Client: What kind of surface does the binder cover on this target?

Consultant: It is a patch of loops, with some strand and helix, on a DUF6194 domain-containing protein from Actinomycetes. Prolines and aromatic rings mix there with polar and charged side chains. All the structures and binding effects we discuss are computed predictions, not laboratory measurements.

Client: Here is the target, possibly one domain of the full protein: MSIDRDDDADNGTDAGTTDPAMDRIVRTVRGFDGALVTIPGPGSAAPEVAWGDAFFTYAPDGRAPGHTQPYATIVTKNYPGDTASDLDRPGRLRVNIHVGRTAFRELTGAEPDRPDPATDHAAADTITPHPVYGAQSWIAVVNPGERTLATVLRLLGEAHEAARARHERRSTAGGHDER

And here is the starting minibinder, 77 residues long: MKRRITIEELLRENGDQAMVIVMDDSDLVDEGKAINGEIDLDDLEREVEERLAAEGVDEDDEDNLYAAQYRRVIKRR

Predicted starting complex, target first:
């Protein structure tokens, strides 16, 4: 059941969305070596609120990782406790990216642990702290467009490489044979 | 005293990142969700602790999402 629009004509779209920016972002991430894009749908274990959203992980064996957090997501509707981006309006989505403390400061002008209560989390095509996970150095962009799409794609590549580095550290930490 | 949390409460406190926990471990979600939609907090704590150990961090890590989830969901209850 797609809820990224209230228009019945769009409910027939399968595991993705018809939004061109979402499609472009998903295609770009699928091109990263070792990236796995998970888009839950009906019949999955995921709660219905997550259906149609995208979760990006580093999973070089192609399986959904059991202990690996996503490095980026795309959400297409409000979640309980996460409504500041007004995503239930038609045509809205939010790209969420883990960028780390240095990039977070450069992109937002703020420290992750010092949220600015004046931040407009609903502003489109604008990099802001993530409304829930800004303290963990996540940024968010509602509807990336002319101002932010190129930066979003670059940041996704950087988040992917950081996730790969974390995975490689875990893979070697216990004396694990490198293959 | 029963320590349980609904899936909606977990989502409220953790947003889309709760999906990593929910999608990964059916013990926490599938059978409980099918029956009553609740997760035993002792089971959730054990799962989060396993993920912290796998990442080589503890519950006080400022940047790790599992650590943040631990503080938001487990430690505050």
């Amino acid at each position: 059941m797609s809820i990224d629009r209230d228009d019945d004509a769009d409910n027939g779209t399968d595991a993705g969305t018809t939004d061109p920016a979402m499609d472009r972002i998903v295609r770009t991430v699928r091109g990263f070596d070792g990236a796995l894009v998970t888009i839950p749908g009906p019949g999955s274990a995921a709660p219905e609120v997550a259906w149609g959203d995208a979760f990006f992980t580093y999973a070089p064996d192609g399986r959904a990782p059991g202990h690996t957090q996503p490095y980026a997501t795309i959400v297409t509707k409000n979640y309980p406790g996460d409504t500041a981006s007004d995503l239930d309006r038609p045509g809205r989505l939010r790209v969420n990216i883990h960028v780390g403390r240095t990039a977070f400061r450069e992109l937002t002008g703020a420290e992750p642990d010092r949220p600015d209560p004046a931040t407009d989390h609903a502003a489109a095509d604008t990099i802001t702290p993530h409304p829930v996970y800004g303290a963990q150095s996540w940024i968010a962009v509602v509807n990336p467009g002319e101002r932010t799409l190129a930066t979003v794609l670059r940041l996704l590549g950087e988040a992917h490489e950081a996730a790969r580095a974390r995975h490689e550290r875990r893979s070697t930490a216990g004396g694990h044979d490198e293959r | 005293m029963k320590r349980r949390i609904t899936i909606e409460e977990l989502l409220r406190e953790n947003g889309d990142q709760a999906m990593v926990i929910v999608m990964d471990d059916s013990d926490l979600v599938d059978e409980g969700k099918a029956i009553n939609g609740e997760i035993d907090l002792d089971d959730l704590e054990r799962e989060v602790e396993e993920r912290l150990a796998a990442e080589g961090v503890d519950e006080d890590d400022e940047d790790n999402l599992y650590a943040a989830q631990y503080r938001r969901v487990i430690k505050r209850r």

What does Leu65Asn do in the binder's fourth helix?

Consultant: It ranks worse than the start, which remains the working design. Neither can be placed reliably on the target, so contacts cannot explain the drop. Asparagine is more polar than leucine and less suited to a helix, and either property might matter.

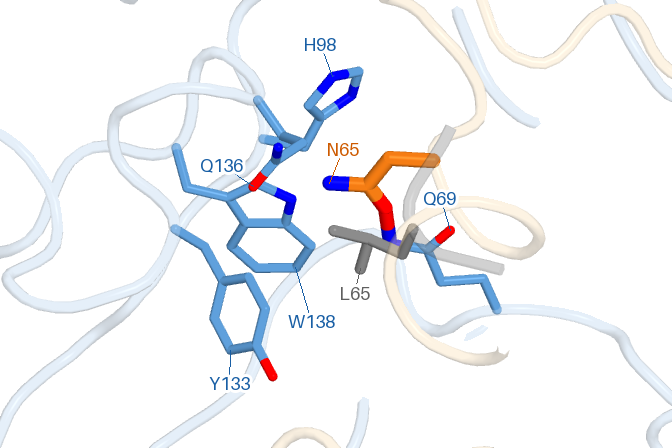
Leu65Asn is shown with the old side chain gray, the new one orange, and target residues including Gln69, Tyr133 and Trp138 blue. These views use one predicted model apiece and draw its polar contacts as dashes; the text goes by what most predictions agree on, which may be fewer bonds.

Client: And Ala68Lys, in the same helix?

Consultant: That design is inferior by the score and is dropped. A methyl group gives way to a long, positively charged chain, but the binder's placement is still too uncertain to identify a clash.

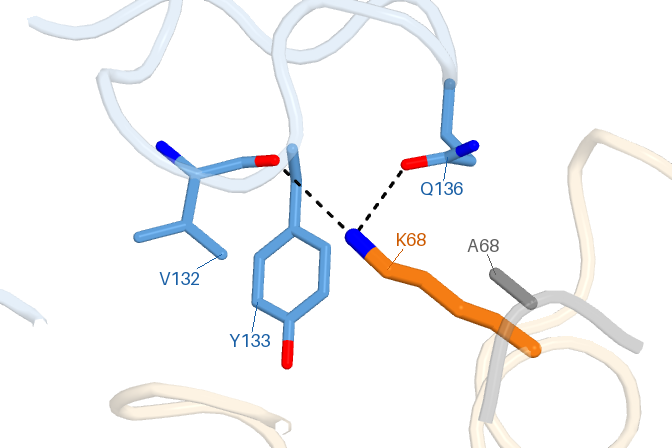
Ala68Lys appears with target Val132, Tyr133 and Gln136.

Client: What about Arg72Met, a turn further along?

Consultant: It is predicted to impair binding, so arginine stays. Methionine lacks arginine's charge and side-chain hydrogen-bond donors, though without a dependable pose I cannot point to a lost partner.

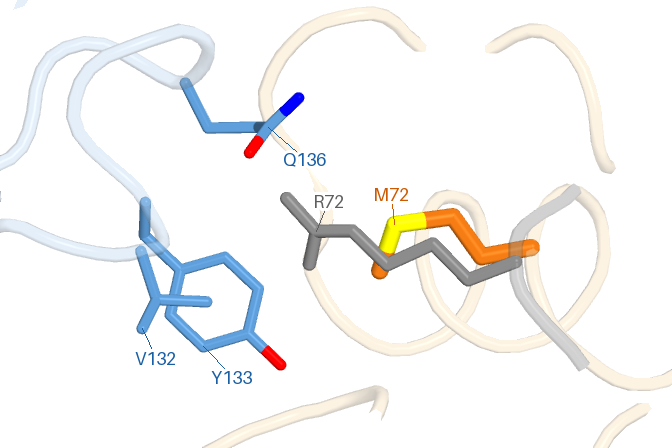
Target Val132, Tyr133 and Gln136 are drawn around Arg72Met.

Client: How does Arg51Pro fare in the third helix?

Consultant: It ranks worse and is set aside. The pose remains unsettled. Proline has no backbone amide hydrogen and can kink a helix, so the cost may lie in the binder's own fold.

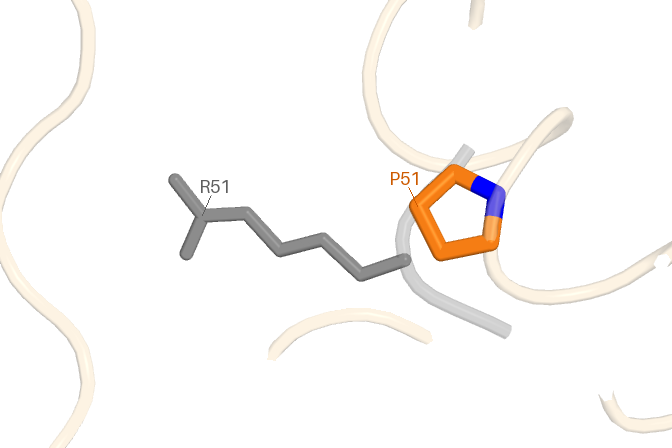
Arg51Pro is shown with the old binder laid onto the new pose and no target residue near enough to draw.

Client: What happens with Gln69Met, in the fourth helix?

Consultant: This ranks better and becomes the working design. The binder now has a credible pose, yet its Met69 makes no consistent contact with the target. Any benefit may be indirect, perhaps through how the helix sits.

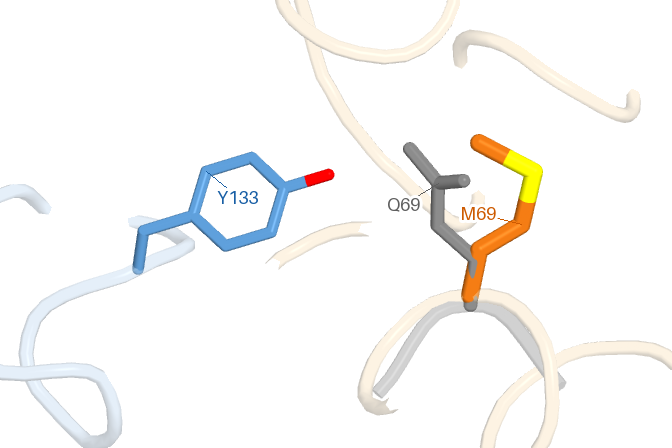
Gln69Met is pictured with target Tyr133.

Client: And Gln17Met, in the second helix?

Consultant: It ranks far better and is carried forward. Glutamine lies against target Pro70, Tyr133 and Trp138, while methionine rests on Pro70 and Tyr133. I infer that these rings prefer a nonpolar neighbor to an amide, which is costly to remove from water.

Elsewhere, the backbone of binder Ala54 gains a hydrogen bond to target Arg170, and binder Glu55 meets target Thr68 and bonds to the backbone of target Gln69. Binder Asp24 loses touch with target Gly66.

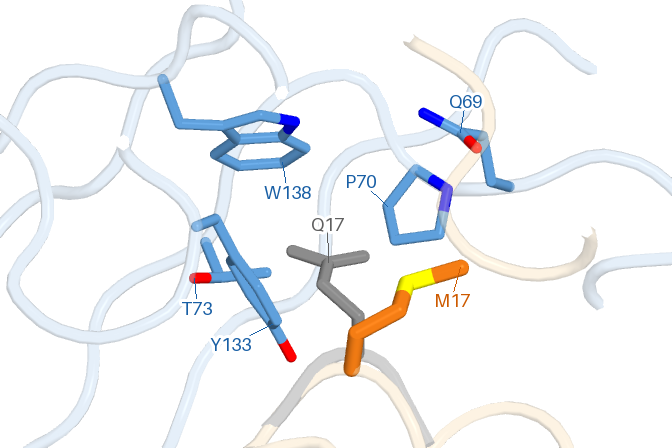
Gln17Met is shown among target Gln69, Pro70, Thr73, Tyr133 and Trp138.

Client: What if Asp16Tyr, Ala18Val and Asn64Leu come together?

Consultant: The design is far inferior by the score and is discarded. Beforehand, binder Asp16 in the second helix hydrogen-bonds to target Thr73 and lies against Val75 and Tyr79. Binder Ala18 grazes target Tyr133, and binder Asn64, in a loop, brushes target Gln69 and Gln136. Afterward, no reliable pose survives. Added bulk may spoil the fit, but no single substitution can be blamed.

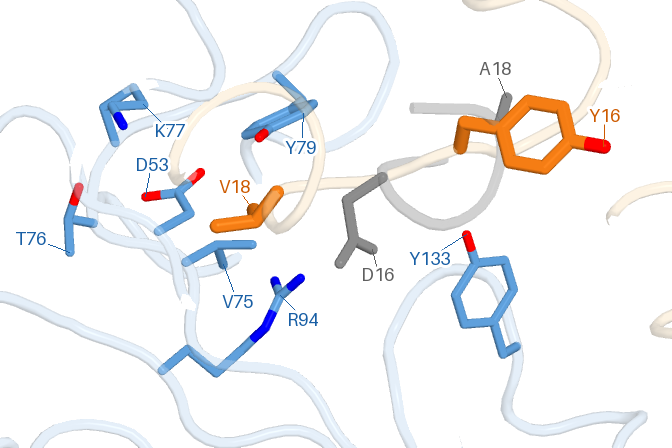
Asp16Tyr and Ala18Val are laid onto the earlier design's pose, with target residues including Val75, Tyr79 and Tyr133.

Client: How about Asp16Pro with Ile35Leu and Arg51Gly?

Consultant: The combination is predicted to improve binding, and all three enter the working design. Binder Pro16 sits against target Tyr79, Asp82 and Tyr133. It gives up aspartate's bond to target Thr73 but removes a negative charge near Asp82, which plausibly relieves repulsion. In a binder loop, Leu35 keeps isoleucine's contact with target Pro80 and adds Val49. Binder Gly51 only skims target His67, which arginine leans on.

New hydrogen bonds also join binder Gly15, Asp24 and Lys33 to target Tyr133, His67 and Glu48, respectively, although binder Met19 leaves target Phe55 and binder Glu55 leaves target Thr68. The credit belongs to the set.

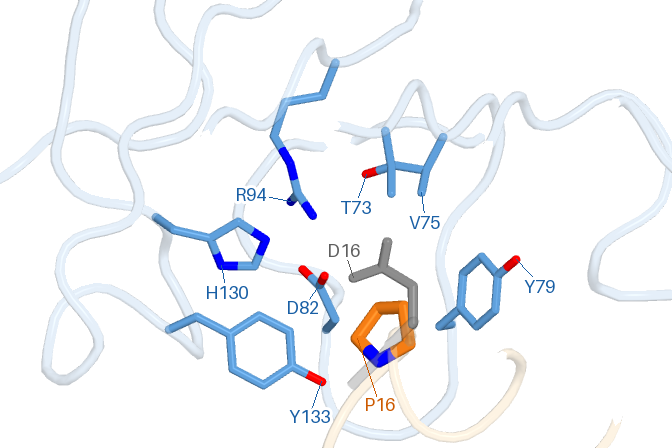
Asp16Pro appears with target residues including Thr73, Tyr79, Asp82 and Tyr133.

Client: What does Asp24Gln do in the second helix?

Consultant: It ranks about the same, so aspartate is kept. Glutamine preserves the hydrogen bond to the backbone of target His67 but loses the close fit against Gly66 and His67. The salt bridge from binder Asp63 to target Arg101 also goes. A charge at binder position 24 seems dispensable.

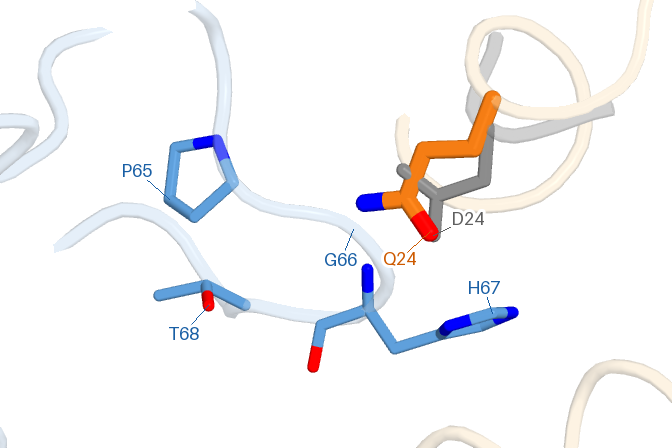
Asp24Gln is drawn beside target Pro65, Gly66, His67 and Thr68.

Client: And Asn36Ser, in a loop?

Consultant: The ranking is essentially unchanged, and the substitution is not adopted. Neither residue has a lasting contact with the target, which probably explains why exchanging these small polar side chains matters little.

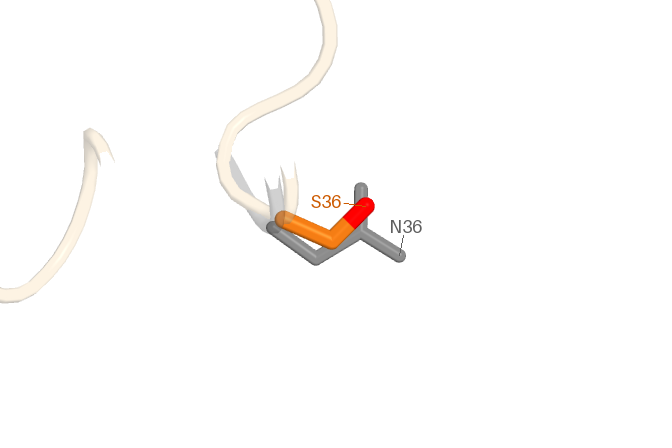
Asn36Ser is shown with no target residue close enough to include.

Client: What comes of Met17Phe?

Consultant: It is about level by the score, and methionine stays. In the working design, binder Met17 touches target Thr73, Tyr133 and Trp138, whereas phenylalanine touches Gln69, Pro70 and Tyr133. Both hydrogen-bond to that tyrosine through their backbone, and binder Met19 gains contact with target Tyr79. The site appears to accept either a flexible or an aromatic hydrophobic group.

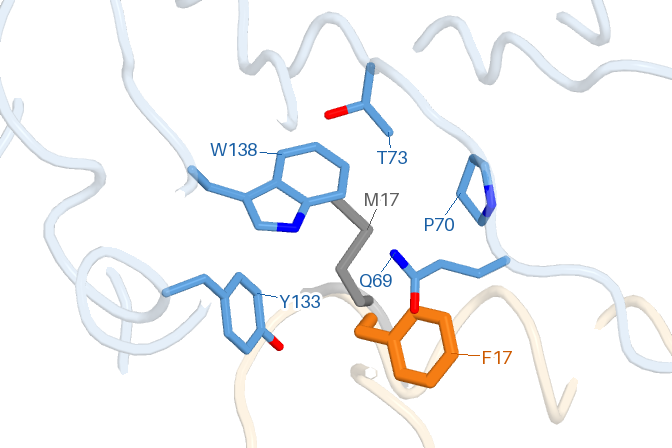
Target Gln69, Pro70, Thr73, Tyr133 and Trp138 accompany Met17Phe.

Client: Suppose the second helix takes Pro16Asp, Met19Val and Asp24Gln.

Consultant: That design ranks far worse and is not kept. Binder Asp16 forms a salt bridge with target Arg94 and hydrogen bonds to Asn96 and His130, but again brings like charge near target Asp82. Binder Val19 retains target Pro47 while trading Val49 and Ala50 for Phe55 and Tyr79. Binder Gln24 merely brushes the region around target His67, and the backbones of binder Gly15 and Met17 lose their bonds to target Tyr133.

Since Asp24Gln alone is neutral, suspicion falls on the other two or on the combination. New polar contacts need not repay the loss of existing ones.

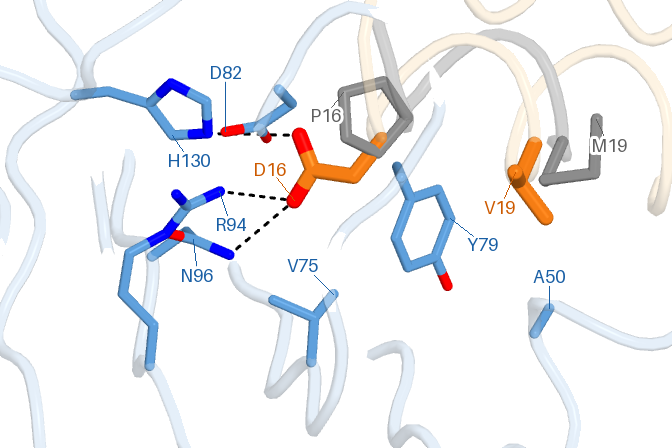
Pro16Asp and Met19Val appear with target residues including Ala50, Tyr79, Asp82 and Arg94.

Client: How does Glu50Gln do in the third helix?

Consultant: Predicted binding hardly changes, and glutamate remains. Both side chains rest against target His67 and hydrogen-bond to it, suggesting that this contact needs a polar group more than a charge.

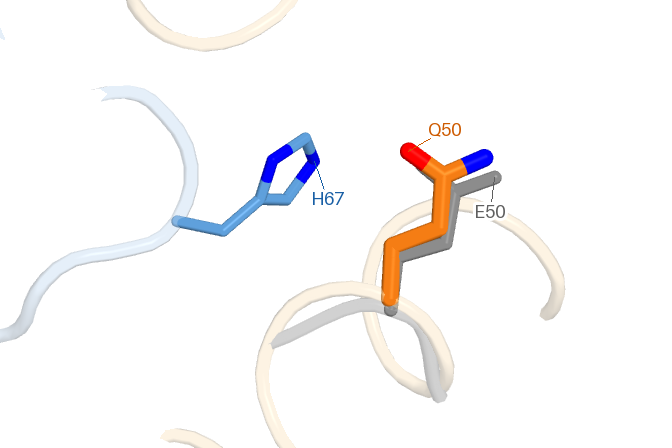
Glu50Gln is pictured with target His67.

Client: What about Lys33Pro, in a loop?

Consultant: It is predicted to impair binding, so lysine stays. Binder Lys33 touches target Pro47, hydrogen-bonds to the backbone of Ser44, and pairs backbone to backbone with Glu48. Proline keeps only the Pro47 contact, plausibly because it cannot donate a hydrogen bond and restricts the loop's shape. Further off, binder Leu35 loses target Pro80 and binder Arg72 loses target Val132 and Tyr133, though binder Met17 and Met19 gain contacts.

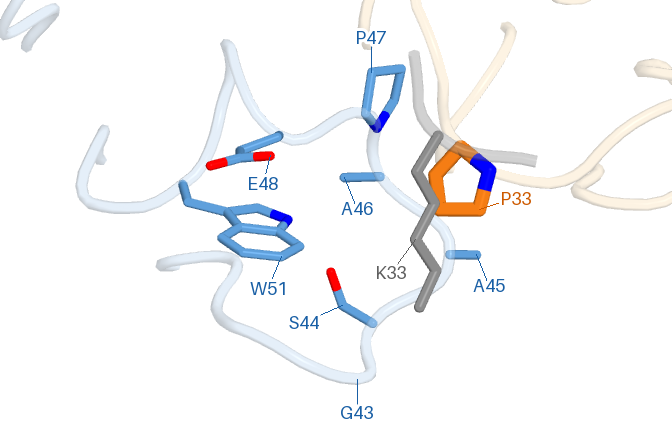
Lys33Pro is shown with target residues including Ser44, Pro47 and Glu48.

Client: And Ala18Leu, Val22Met and Glu55Asp together?

Consultant: They rank far worse, leaving the working design as it is. In the binder's second helix, Leu18 loses alanine's faint touch on target Tyr133, while Met22 meets target Pro47 as valine does. In the third, Asp55 keeps the salt bridge to target Arg170 and hydrogen-bonds to target Gln69 instead of lying against it.

Those local changes look mild, but binder Ile7, Lys33 and Leu35 lose their links to target Pro47, Glu48 and Val49, respectively. The set may shift the binder along that stretch, with no one substitution isolated as the cause.

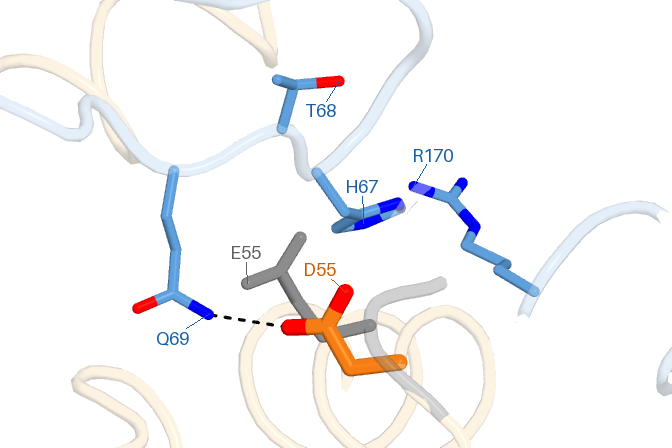
Glu55Asp appears with target His67, Thr68, Gln69 and Arg170.

Client: What is the result of Met17Leu, Glu55Val and Tyr66Ile?

Consultant: This design is inferior by the score and is dropped. Binder Leu17 keeps much of methionine's arrangement, exchanging target Thr73 for Pro70. Binder Val55 bonds to target Arg170 through its backbone but cannot form the salt bridge. In the fourth helix, binder Ile66 still touches target His67 and Gln69 but lacks tyrosine's hydrogen bond to the backbone of Thr68.

Binder Asp24 and Glu47 also lose hydrogen bonds to target His67, while binder Val20 and Ile21 gain contacts there. The lost polar interactions may be the cost, though the three effects cannot be separated.

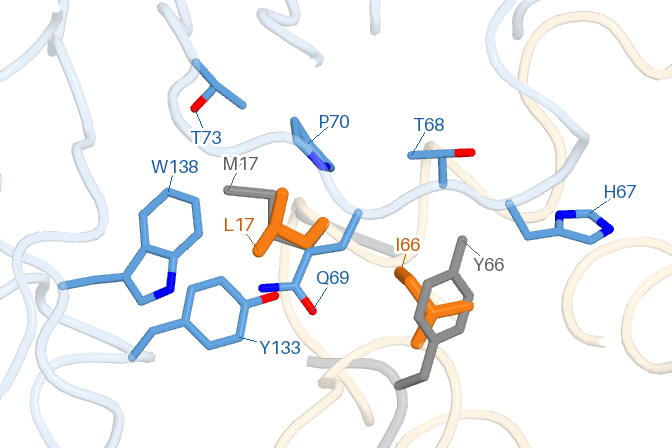
Met17Leu and Tyr66Ile are drawn with target residues including His67, Thr68, Gln69 and Tyr133.

Client: How does Leu11His fare in the first helix?

Consultant: It is predicted to impair binding greatly, so leucine is retained. Leucine nestles against target Tyr79 and Pro80, while histidine holds only Pro80. Binder Ile7 loses target Pro47, binder Met19 loses target Ala50, and binder Lys33 loses its bond to target Glu48, although binder Ala18 gains a backbone bond to target Tyr133. A polar ring probably suits this hydrophobic spot poorly and unsettles its surroundings.

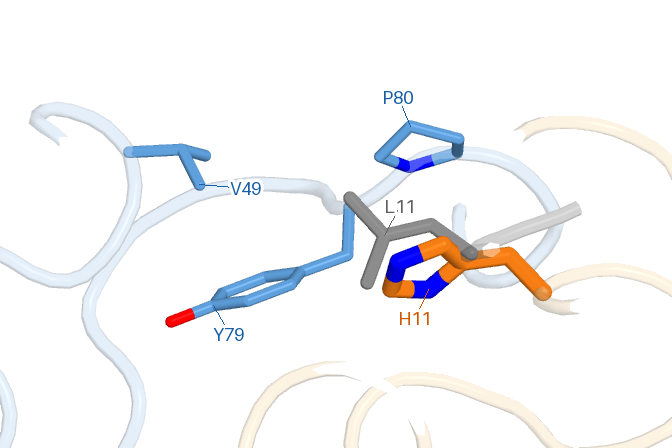
Leu11His is shown with target Val49, Tyr79 and Pro80.

Client: Which design is best overall?

Consultant: The one carrying Asp16Pro, Gln17Met, Ile35Leu, Arg51Gly and Gln69Met. It ranks far better than the start, and its interface is predicted with confidence. Its sequence is: MKRRITIEELLRENGPMAMVIVMDDSDLVDEGKALNGEIDLDDLEREVEEGLAAEGVDEDDEDNLYAAMYRRVIKRR

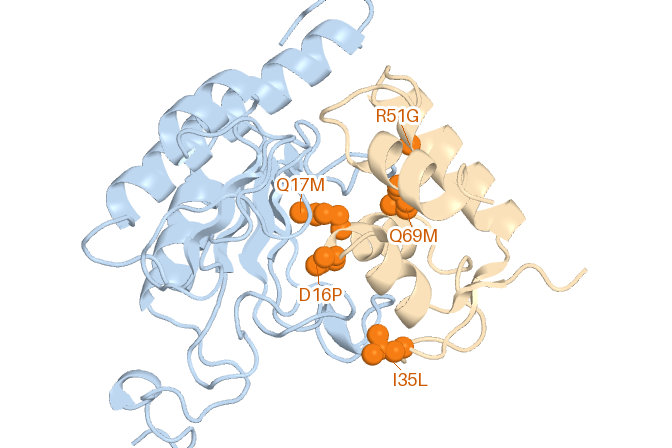
The whole final complex shows the target in pale blue and the binder in pale orange, with side chains that differ from the start as orange spheres.

Client: So what does this target want from a binder?

Consultant: The predictions favor a nonpolar center. That means methionine or phenylalanine at binder position 17 against target Tyr133, and leucine at binder position 11 against target Tyr79 and Pro80. Binder Pro16 beside target Asp82, and binder Met19 and Leu35 on target Val49, fit the pattern, though their evidence comes from combined substitutions. Backbone hydrogen bonds to target Tyr133 and Glu48 accompany this fit.

In the fourth helix, they favor Met69 and keeping Leu65, Ala68 and Arg72. In the best design, that leucine lies against target Tyr133 and Trp138, the small alanine meets target Gln136, and the arginine hydrogen-bonds to target Val132 and Gln136.

Around the center, they favor polar partners: binder Glu55 for target Arg170, binder Tyr66 for the backbone of target Thr68, and hydrogen-bonding side chains at binder positions 24 and 50 for target His67, where either acid can singly become glutamine. They disfavor polar replacements for the hydrophobic residues at binder positions 11, 17 and 65, proline at 33 or 51, and, more tentatively, extra bulk at 18 or a negative charge facing target Asp82.